The starting design is an antibody Fv directed at a MoaD/ThiS family protein from Desulfobulbus sp.

Target sequence: MARIIIPFPFRKHTENRREVDIEGASLSQVIEGLVHRYPGLKTINDQPALLSVFINGRQVQGKTGEWDSVPLRSDDEVSLIIPIAGG

Starting design: VH: EVQLLESGGGVVQPGGSLRLSCAASGFTFSNSYMNWVRQAPGRGLEWVSAIDTLLDVPYYADSVKGRFTISRDNSKNTLYLQMNSLRAEDTAVYYCAKEDDFPTERVVVEVIAYWGQGTLVTVSS VL: DIVMTQSPLSLPVTPGEPASISCRSSQSLSKSSPTTFVDWYLQKPGQSPQLLIYLASNRFSGVPDRFSGSGSGTDFTLKISRVEAEDVGVYYCMQSTLMPPTFGQGTRLEIK

A model of the two together, with the target as the first chain:
């Protein structure tokens, strides 16, 4: 189970929850599982460049197509952030 | 530096309308999470509304849903709160507030960090 | 909505003495993680609120280290190790785990 921190505009689609737990061994698997559980988040799959992704506070480098190779452990915390320019 | 300046408060009768403005500078307003928080005289803080200025996604407290509309004009760096069907219990100082990102060892999160000076709305008959 | 209940509502303190403010949520705010979305604000007389503590225990920039936060689940505490005159004001906890964000009713700290 990875814990996913949901950005403000998406919380309408996650039952008003700021955090959810999703099974997966890679970042791609966890994001796919998130959208499967909460179909209103389909935009994440369609427009992944909108988001910055952090695992345990460290930004994931690389393009969204490389998320299959980003491993996750069972206690990892994944933050989904829409970047605030200038801040 | 982040600056937020509220305006548009005043005295209005029950059932009336006001539009509050918050002029913003010192950050990229067009990609921000902006909030309205109010405080009735001598009382505590109550969250009212928030918006993602990039995606135009609003949220409202149940107490104002259907009566208040949050909006923004990204070309003017201005947040708005249109308040209709005003009631005596809407009497408060209204604060504009900005969230900012804060990394920790475990997560990166948005937290309400910057507040304007407030504008007073008085609803009286 | 999640209700945040503060105790005490009024807290007179002798300068130099410790102070402790409690905040309790109507439901658990973090069941599987140490990260809890509870923030603390201070509103000094005649001023806007200012952030003190975020995510239960992290001091905001410029906040003196005499302020500390702790807690998880339903129980959260703000502590001031030695109260100074500038600490006078109303302290609010706020949860943002579940929309809508909700504040406690406030704790007025006064010099005795």
């Amino acid at each position: 189970m990875a814990r996913i921190i949901i950005p403000f505009p998406f919380r309408k689609h996650t039952e008003n929850r700021r955090e959810v737990d999703i099974e997966g061994a890679s970042l791609s698997q966890v994001i796919e599982g998130l959208v499967h559980r909460y179909p209103g988040l389909k935009t994440i799959n369609d427009q992944p460049a909108l988001l910055s992704v952090f695992i345990n506070g460290r930004q994931v480098q690389g393009k969204t197509g490389e998320w299959d190779s980003v491993p996750l452990r069972s206690d990892d915390e994944v933050s989904l952030i829409i970047p605030i320019a200038g801040g | 530096e982040v600056q937020l300046l509220e305006s548009g408060g005043g005295v209005v009768q029950p059932g009336g309308s006001l539009r509050l403005s918050c002029a913003a500078s010192g950050f990229t307003f067009s990609n921000s999470y902006m909030n309205w928080v109010r405080q009735a005289p001598g009382r505590g803080l109550e969250w009212v509304s928030a918006i993602d200025t990039l995606l135009d996604v609003p949220y409202y407290a149940d107490s104002v849903k259907g009566r208040f509309t949050i909006s923004r004009d990204n070309s003017k760096n201005t947040l708005y709160l249109q308040m209709n069907s005003l009631r005596a219990e809407d009497t408060a100082v209204y604060y504009c507030a900005k969230e900012d990102d804060f990394p920790t060892e475990r997560v990166v999160v948005e937290v309400i960090a910057y507040w304007g000076q407030g504008t007073l709305v008085t609803v009286s008959s | 909505d999640i209700v945040m209940t503060q105790s005490p509502l009024s807290l007179p303190v002798t300068p130099g003495e410790p102070a402790s403010i409690s905040c309790r949520s109507s439901q658990s705010l973090s069941k599987s993680s140490p990260t809890t979305f509870v923030d603390w604000y201070l509103q000094k007389p005649g001023q806007s609120p200012q952030l003190l503590i975020y995510l239960a225990s992290n001091r905001f920039s410029g906040v003196p280290d005499r302020f500390s936060g702790s807690g998880s689940g339903t129980d959260f505490t703000l502590k001031i190790s030695r109260v100074e005159a500038e600490d006078v004001g109303v302290y609010y906890c706020m949860q943002s785990t579940l929309m809508p964000p909700t504040f406690g009713q406030g704790t007025r700290l006064e010099i005795k």

Numbering runs sequentially along each chain. Binder residues are marked VH or VL, and unmarked residues belong to the target.

CDR-H2 sits against the target's helical Phe8, Pro9 and Lys12. CDR-H3 reaches across strand residues Phe54, Glu77 and Ile81, while the VL loops meet Arg3, Ile5 and the loop from Asn16 to Arg18. All structures and outcomes here are a prediction model's view of the interface, not laboratory measurements. Each trial modifies the parent sequence, meaning the best design so far, and is judged against it.

## Trial 1

VH Arg106 to Gly, together with VL Ser96 to Val, is computed to be strongly unfavorable. In the parent, the arginine forms a salt bridge with Glu77 and hydrogen bonds to the backbones of Gly57 and Asp75, while the serine hydrogen bonds to Arg18. The variant cannot be placed reliably. Losing polar side chains is a plausible cause, but neither substitution can be singled out.

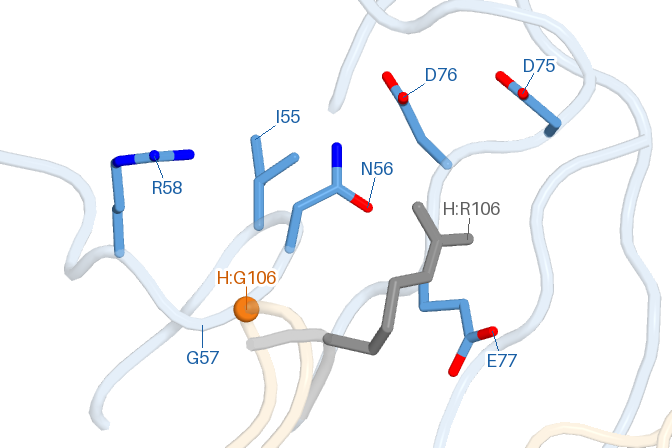
VH Arg106 to Gly on the parent's pose near Gly57, Asp75 and Glu77, with the old side chain gray, the new one orange and target residues blue. In every panel, a dashed line is a polar contact in that particular model; the description keeps to bonds found in a majority of the models.

## Trial 2

With VL Ser33 to Asn, the design is far less likely to bind, by the model. The serine hydrogen bonds to Arg3 and Glu77, whereas the variant has no dependable pose. Asparagine is also polar, but its longer amide may not fit where a small hydroxyl does.

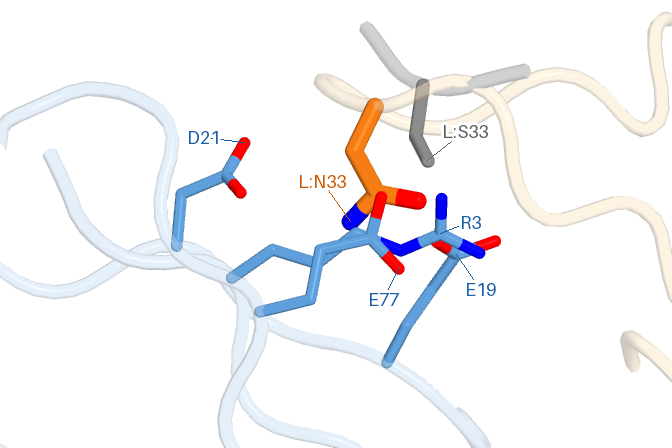
VL Ser33 to Asn, overlaid on the parent's pose beside Arg3 and Glu77.

## Trial 3

VH Glu110 to Ile is heavily disfavored by the calculation. The glutamate forms salt bridges with Arg11 and Arg18, and without it the model finds no convincing arrangement. A hydrocarbon side chain probably leaves those positive charges without a counter-charge.

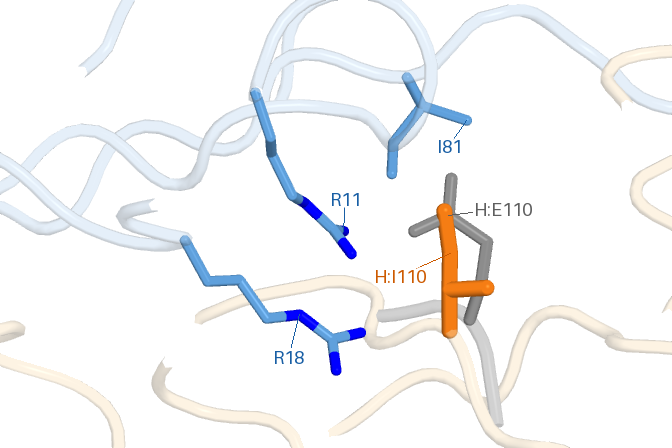
VH Glu110 to Ile, set on the parent's pose with Arg11, Arg18 and Ile81.

## Trial 4

VH Tyr59 to Leu is computed to be roughly neutral, so it is not kept. Tyrosine rests against Phe8 and Lys12 and hydrogen bonds to the backbones of Phe8, Arg11 and Lys12. Leucine retains only the Phe8 packing, and VL Thr35 loses its bond to Arg3. VL Met99 gains contact with Phe8, which may partly compensate.

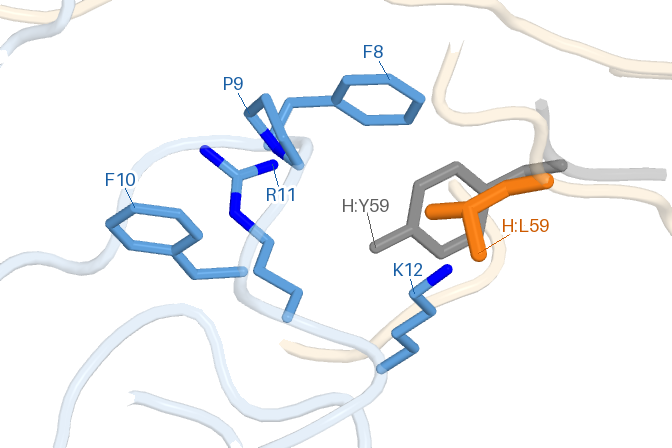
VH Tyr59 to Leu beside the target stretch from Phe8 to Lys12.

## Trial 5

The calculation strongly disfavors VH Asp52 to Pro. Aspartate lies against Phe8 and Pro9, but the variant's placement is uncertain. Proline restricts the backbone and lacks an amide hydrogen, so it may distort CDR-H2.

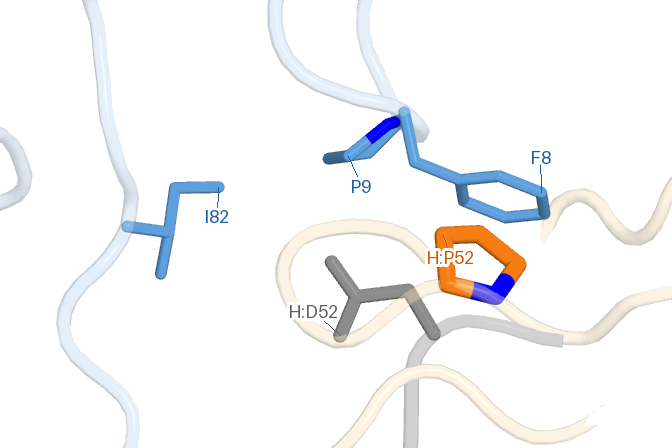
VH Asp52 to Pro on the parent's pose, near Phe8, Pro9 and Ile82.

## Trial 6

VL Phe37 to Met makes the design much less likely to bind, by the model. The ring packs against Ile5 and Arg18, and no reliable complex emerges with methionine. A flexible chain may be a poor replacement for a flat aromatic face, even though both are hydrophobic.

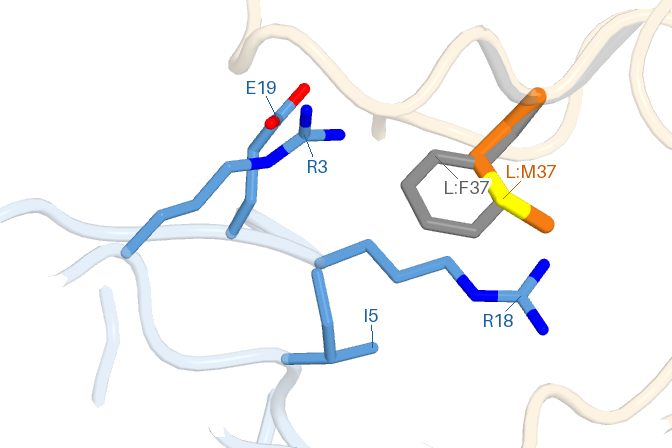
VL Phe37 to Met, overlaid on the parent's pose by Ile5 and Arg18.

## Trial 7

VL Thr97 to Ser is computed to be favorable and enters the parent sequence. Either residue makes the same main-chain hydrogen bond with Arg18, and elsewhere VL Ser33 stops packing against Arg3. These contacts do not explain the gain.

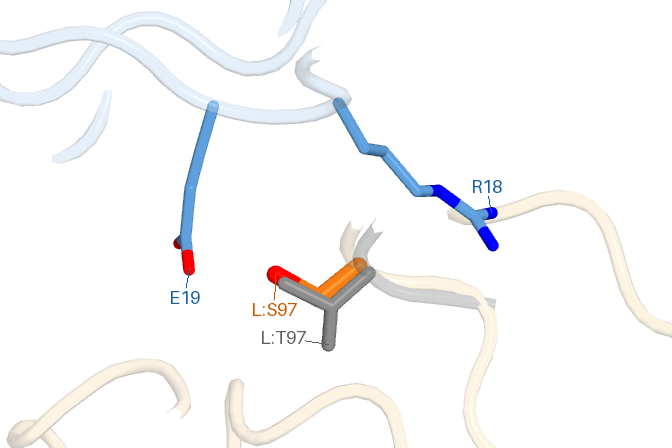
VL Thr97 to Ser next to Arg18 and Glu19.

## Trial 8

VH Asp100 to Leu is strongly disfavored by the calculation. The aspartate only grazes Ile84, yet the variant has no trustworthy pose. Direct contacts offer little explanation, though the aspartate might help shape CDR-H3.

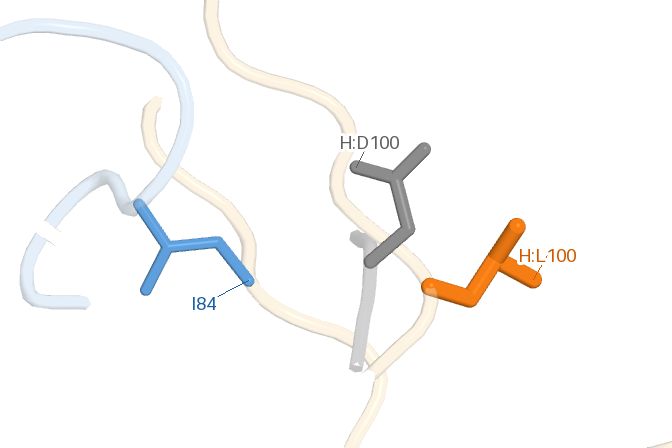
VH Asp100 to Leu, placed on the parent's pose near Ile84.

## Trial 9

Pairing VH Val109 to Pro with VL Phe60 to Leu is computed to be highly unfavorable. The valine only brushes Arg18, and the phenylalanine has no consistent target contact. The model cannot settle the variant on the target, perhaps because loop conformation suffers. Either substitution, or both, could be responsible.

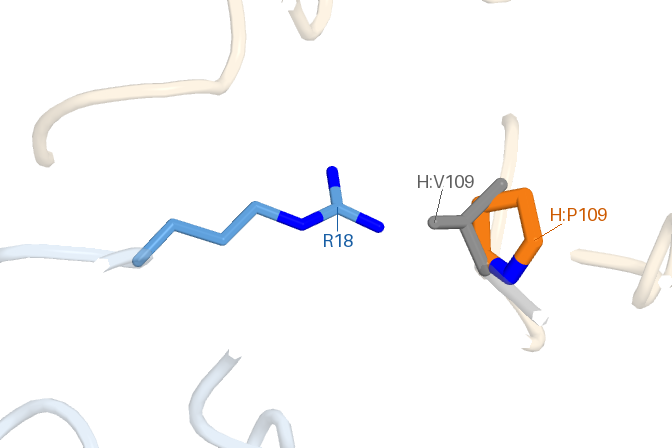
VH Val109 to Pro on the parent's pose beside Arg18.

## Trial 10

After VH Val108 to Thr, the model finds the design far less likely to bind. Valine nestles against Phe54 and Ile81, while the variant's position is unresolved. Threonine has nearly the same shape, which suggests that a hydroxyl is costly on this hydrophobic patch.

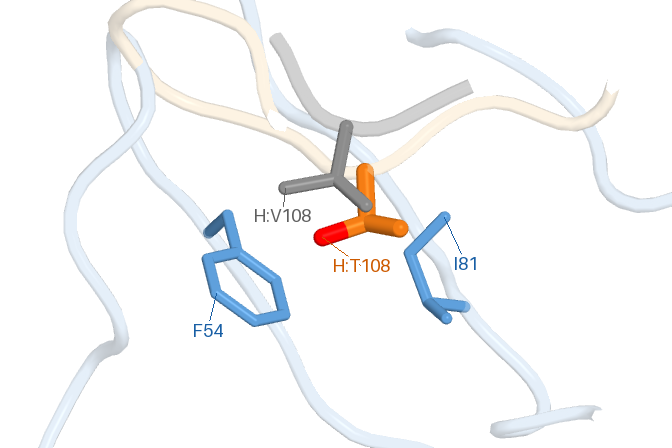
VH Val108 to Thr, overlaid on the parent's pose with Phe54 and Ile81.

## Trial 11

VH Asp52 to Phe and VH Pro58 to Ile are together favored by the calculation, and both join the parent sequence. The phenylalanine keeps the contacts with Phe8 and Pro9 and also reaches Ile82. The isoleucine backbone hydrogen bonds to Lys12, a bond that proline made in the starting design but no longer holds steadily.

Elsewhere, VL Ser33 regains its Arg3 packing, VH Leu55 loses contact with Pro9, and VL Ser30 loses a bond to Arg3. An aromatic ring plausibly suits the nonpolar surface around Phe8 better than a carboxylate, but the credit belongs to the pair.

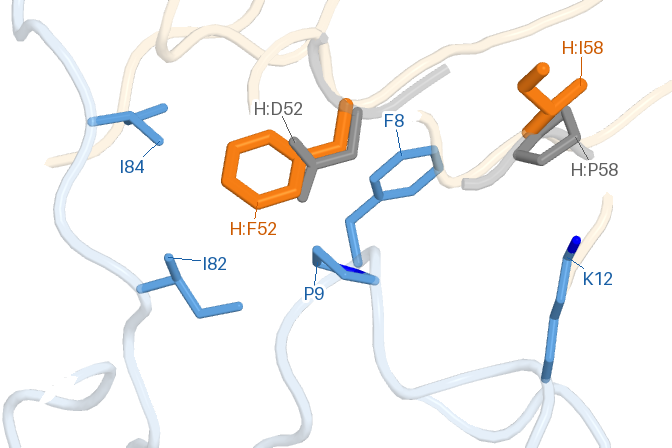
VH Asp52 to Phe and VH Pro58 to Ile, with Phe8, Pro9, Lys12 and Ile82.

## Trial 12

VH Ile51 to Leu leaves the prediction essentially unchanged and is not carried forward. Both isomers make only glancing contact with Phe8, which may be why the exchange matters little. VH Tyr33 gains a hydrogen bond to the Ile82 backbone without evident benefit.

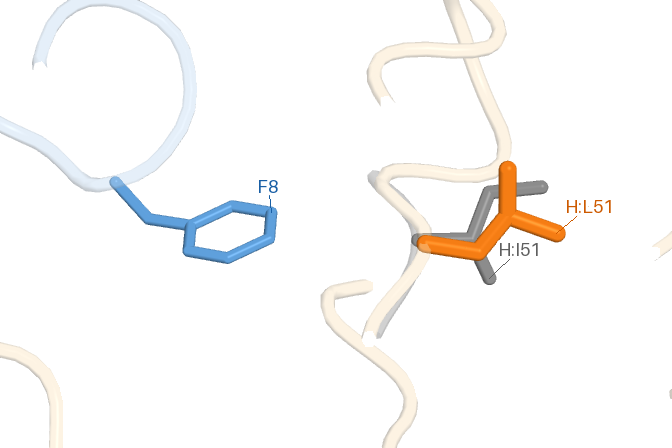
VH Ile51 to Leu near Phe8.

## Trial 13

VH Tyr59 to Leu, tried on the current parent sequence, is computed to be unfavorable. Leucine again keeps only the Phe8 packing. This time VH Ile58 also loses its bond to Lys12, although VL Thr35 gains one to Arg3. The contrast with Trial 4 suggests that a substitution's cost depends on its neighbors.

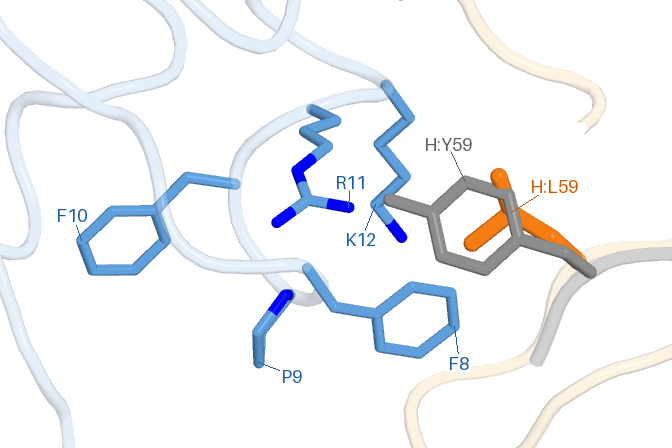
VH Tyr59 to Leu, shown with Phe8, Arg11 and Lys12.

## Trial 14

With VH Val107 to His, the design is about as likely to bind, by the model, and the parent sequence stands. Packing against Ile5 and Glu77 gives way to a hydrogen bond with Glu77. VH Asp100 gains a bond to the Gly87 backbone and VH Arg106 to Asn56, while VH Val108 loses its bond to Ser79. The gains and losses may simply cancel.

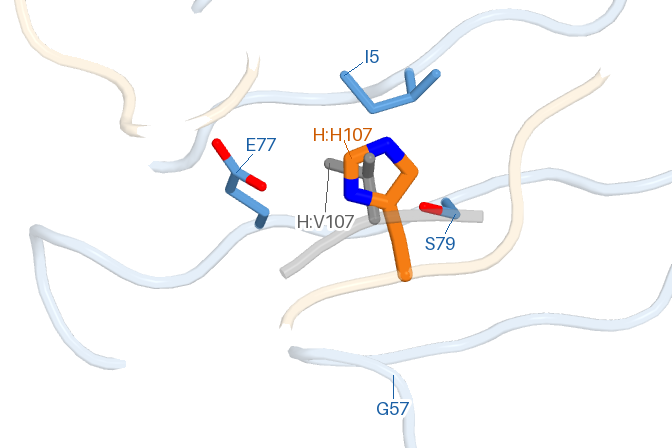
VH Val107 to His among Ile5, Gly57, Glu77 and Ser79.

## Trial 15

The calculation favors VH Asp101 to Leu, which is carried forward. Aspartate touches Ile84, whereas leucine packs against both Ile81 and Ile84. Replacing a charge with hydrocarbon probably gives these isoleucines a better-matched partner.

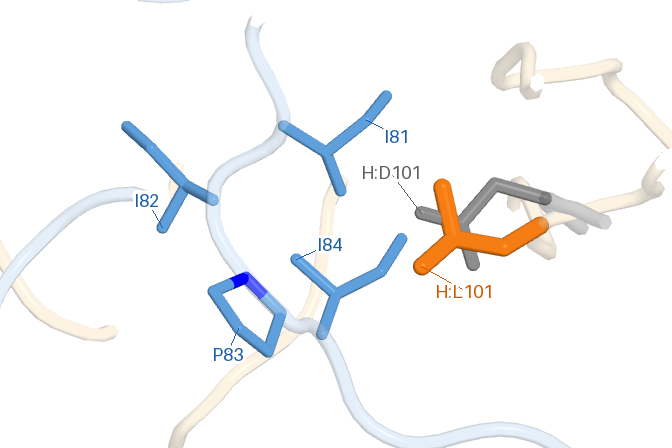
VH Asp101 to Leu beside the target stretch from Ile81 to Ile84.

## Trial 16

Combining VH Tyr59 to Leu with VH Arg106 to Tyr is computed to be unfavorable. The leucine again holds only Phe8. The new tyrosine preserves the main-chain bond with Gly57 but gives up Asp75 and Glu77.

Hydrogen bonds also disappear from VH Ile58 to Lys12, VH Glu110 to Phe8 and VL Thr35 to Glu77. New packing of VH Phe52 on Ile84 and VL Met99 on Phe8 apparently falls short of compensating. The effects of the two substitutions cannot be separated.

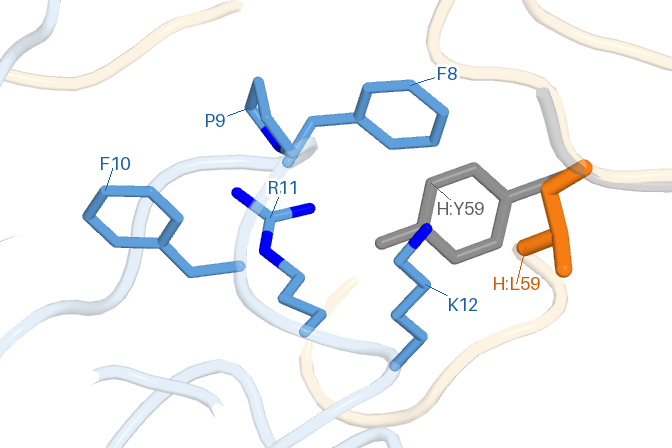
VH Tyr59 to Leu alongside Phe8, Pro9, Arg11 and Lys12.

## The resulting design

The best design comes from Trial 15 and carries VL Thr97 to Ser, VH Asp52 to Phe, VH Pro58 to Ile and VH Asp101 to Leu. By the model, it is far more likely to bind than the starting design, and its interface is predicted with confidence.

Final design: VH: EVQLLESGGGVVQPGGSLRLSCAASGFTFSNSYMNWVRQAPGRGLEWVSAIFTLLDVIYYADSVKGRFTISRDNSKNTLYLQMNSLRAEDTAVYYCAKEDLFPTERVVVEVIAYWGQGTLVTVSS VL: DIVMTQSPLSLPVTPGEPASISCRSSQSLSKSSPTTFVDWYLQKPGQSPQLLIYLASNRFSGVPDRFSGSGSGTDFTLKISRVEAEDVGVYYCMQSSLMPPTFGQGTRLEIK

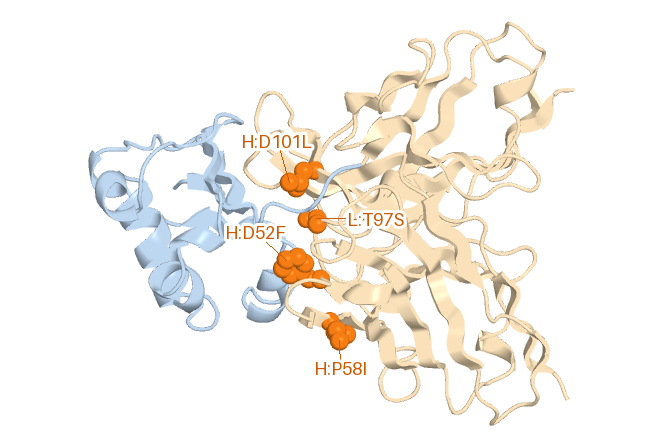
The whole final complex, with the target pale blue, the binder pale orange and side chains that differ from the start as orange spheres.

## What this target wants

The predictions favor hydrophobic side chains on the target's nonpolar surfaces: leucine at VH 101 against Ile81 and Ile84, valine at VH 108 against Phe54 and Ile81, and an aromatic ring at VL 37 by Ile5. Phenylalanine at VH 52, over Phe8 and Pro9, is favored in combination with isoleucine at VH 58, and in that setting tyrosine is preferred to leucine at VH 59.

At the charged sites, they favor glutamate at VH 110 for Arg11 and Arg18, and small serines at VL 33 and VL 97. Arginine at VH 106, facing Glu77, also seems worth keeping, although it is never changed alone.

The calculations argue against removing these salt bridges, adding polarity at VH 108, enlarging VL 33 or placing proline at VH 52. Hydrophobicity appears to help only where the site suits it, since the aspartate-to-leucine substitution favored at VH 101 is strongly disfavored at neighboring VH 100.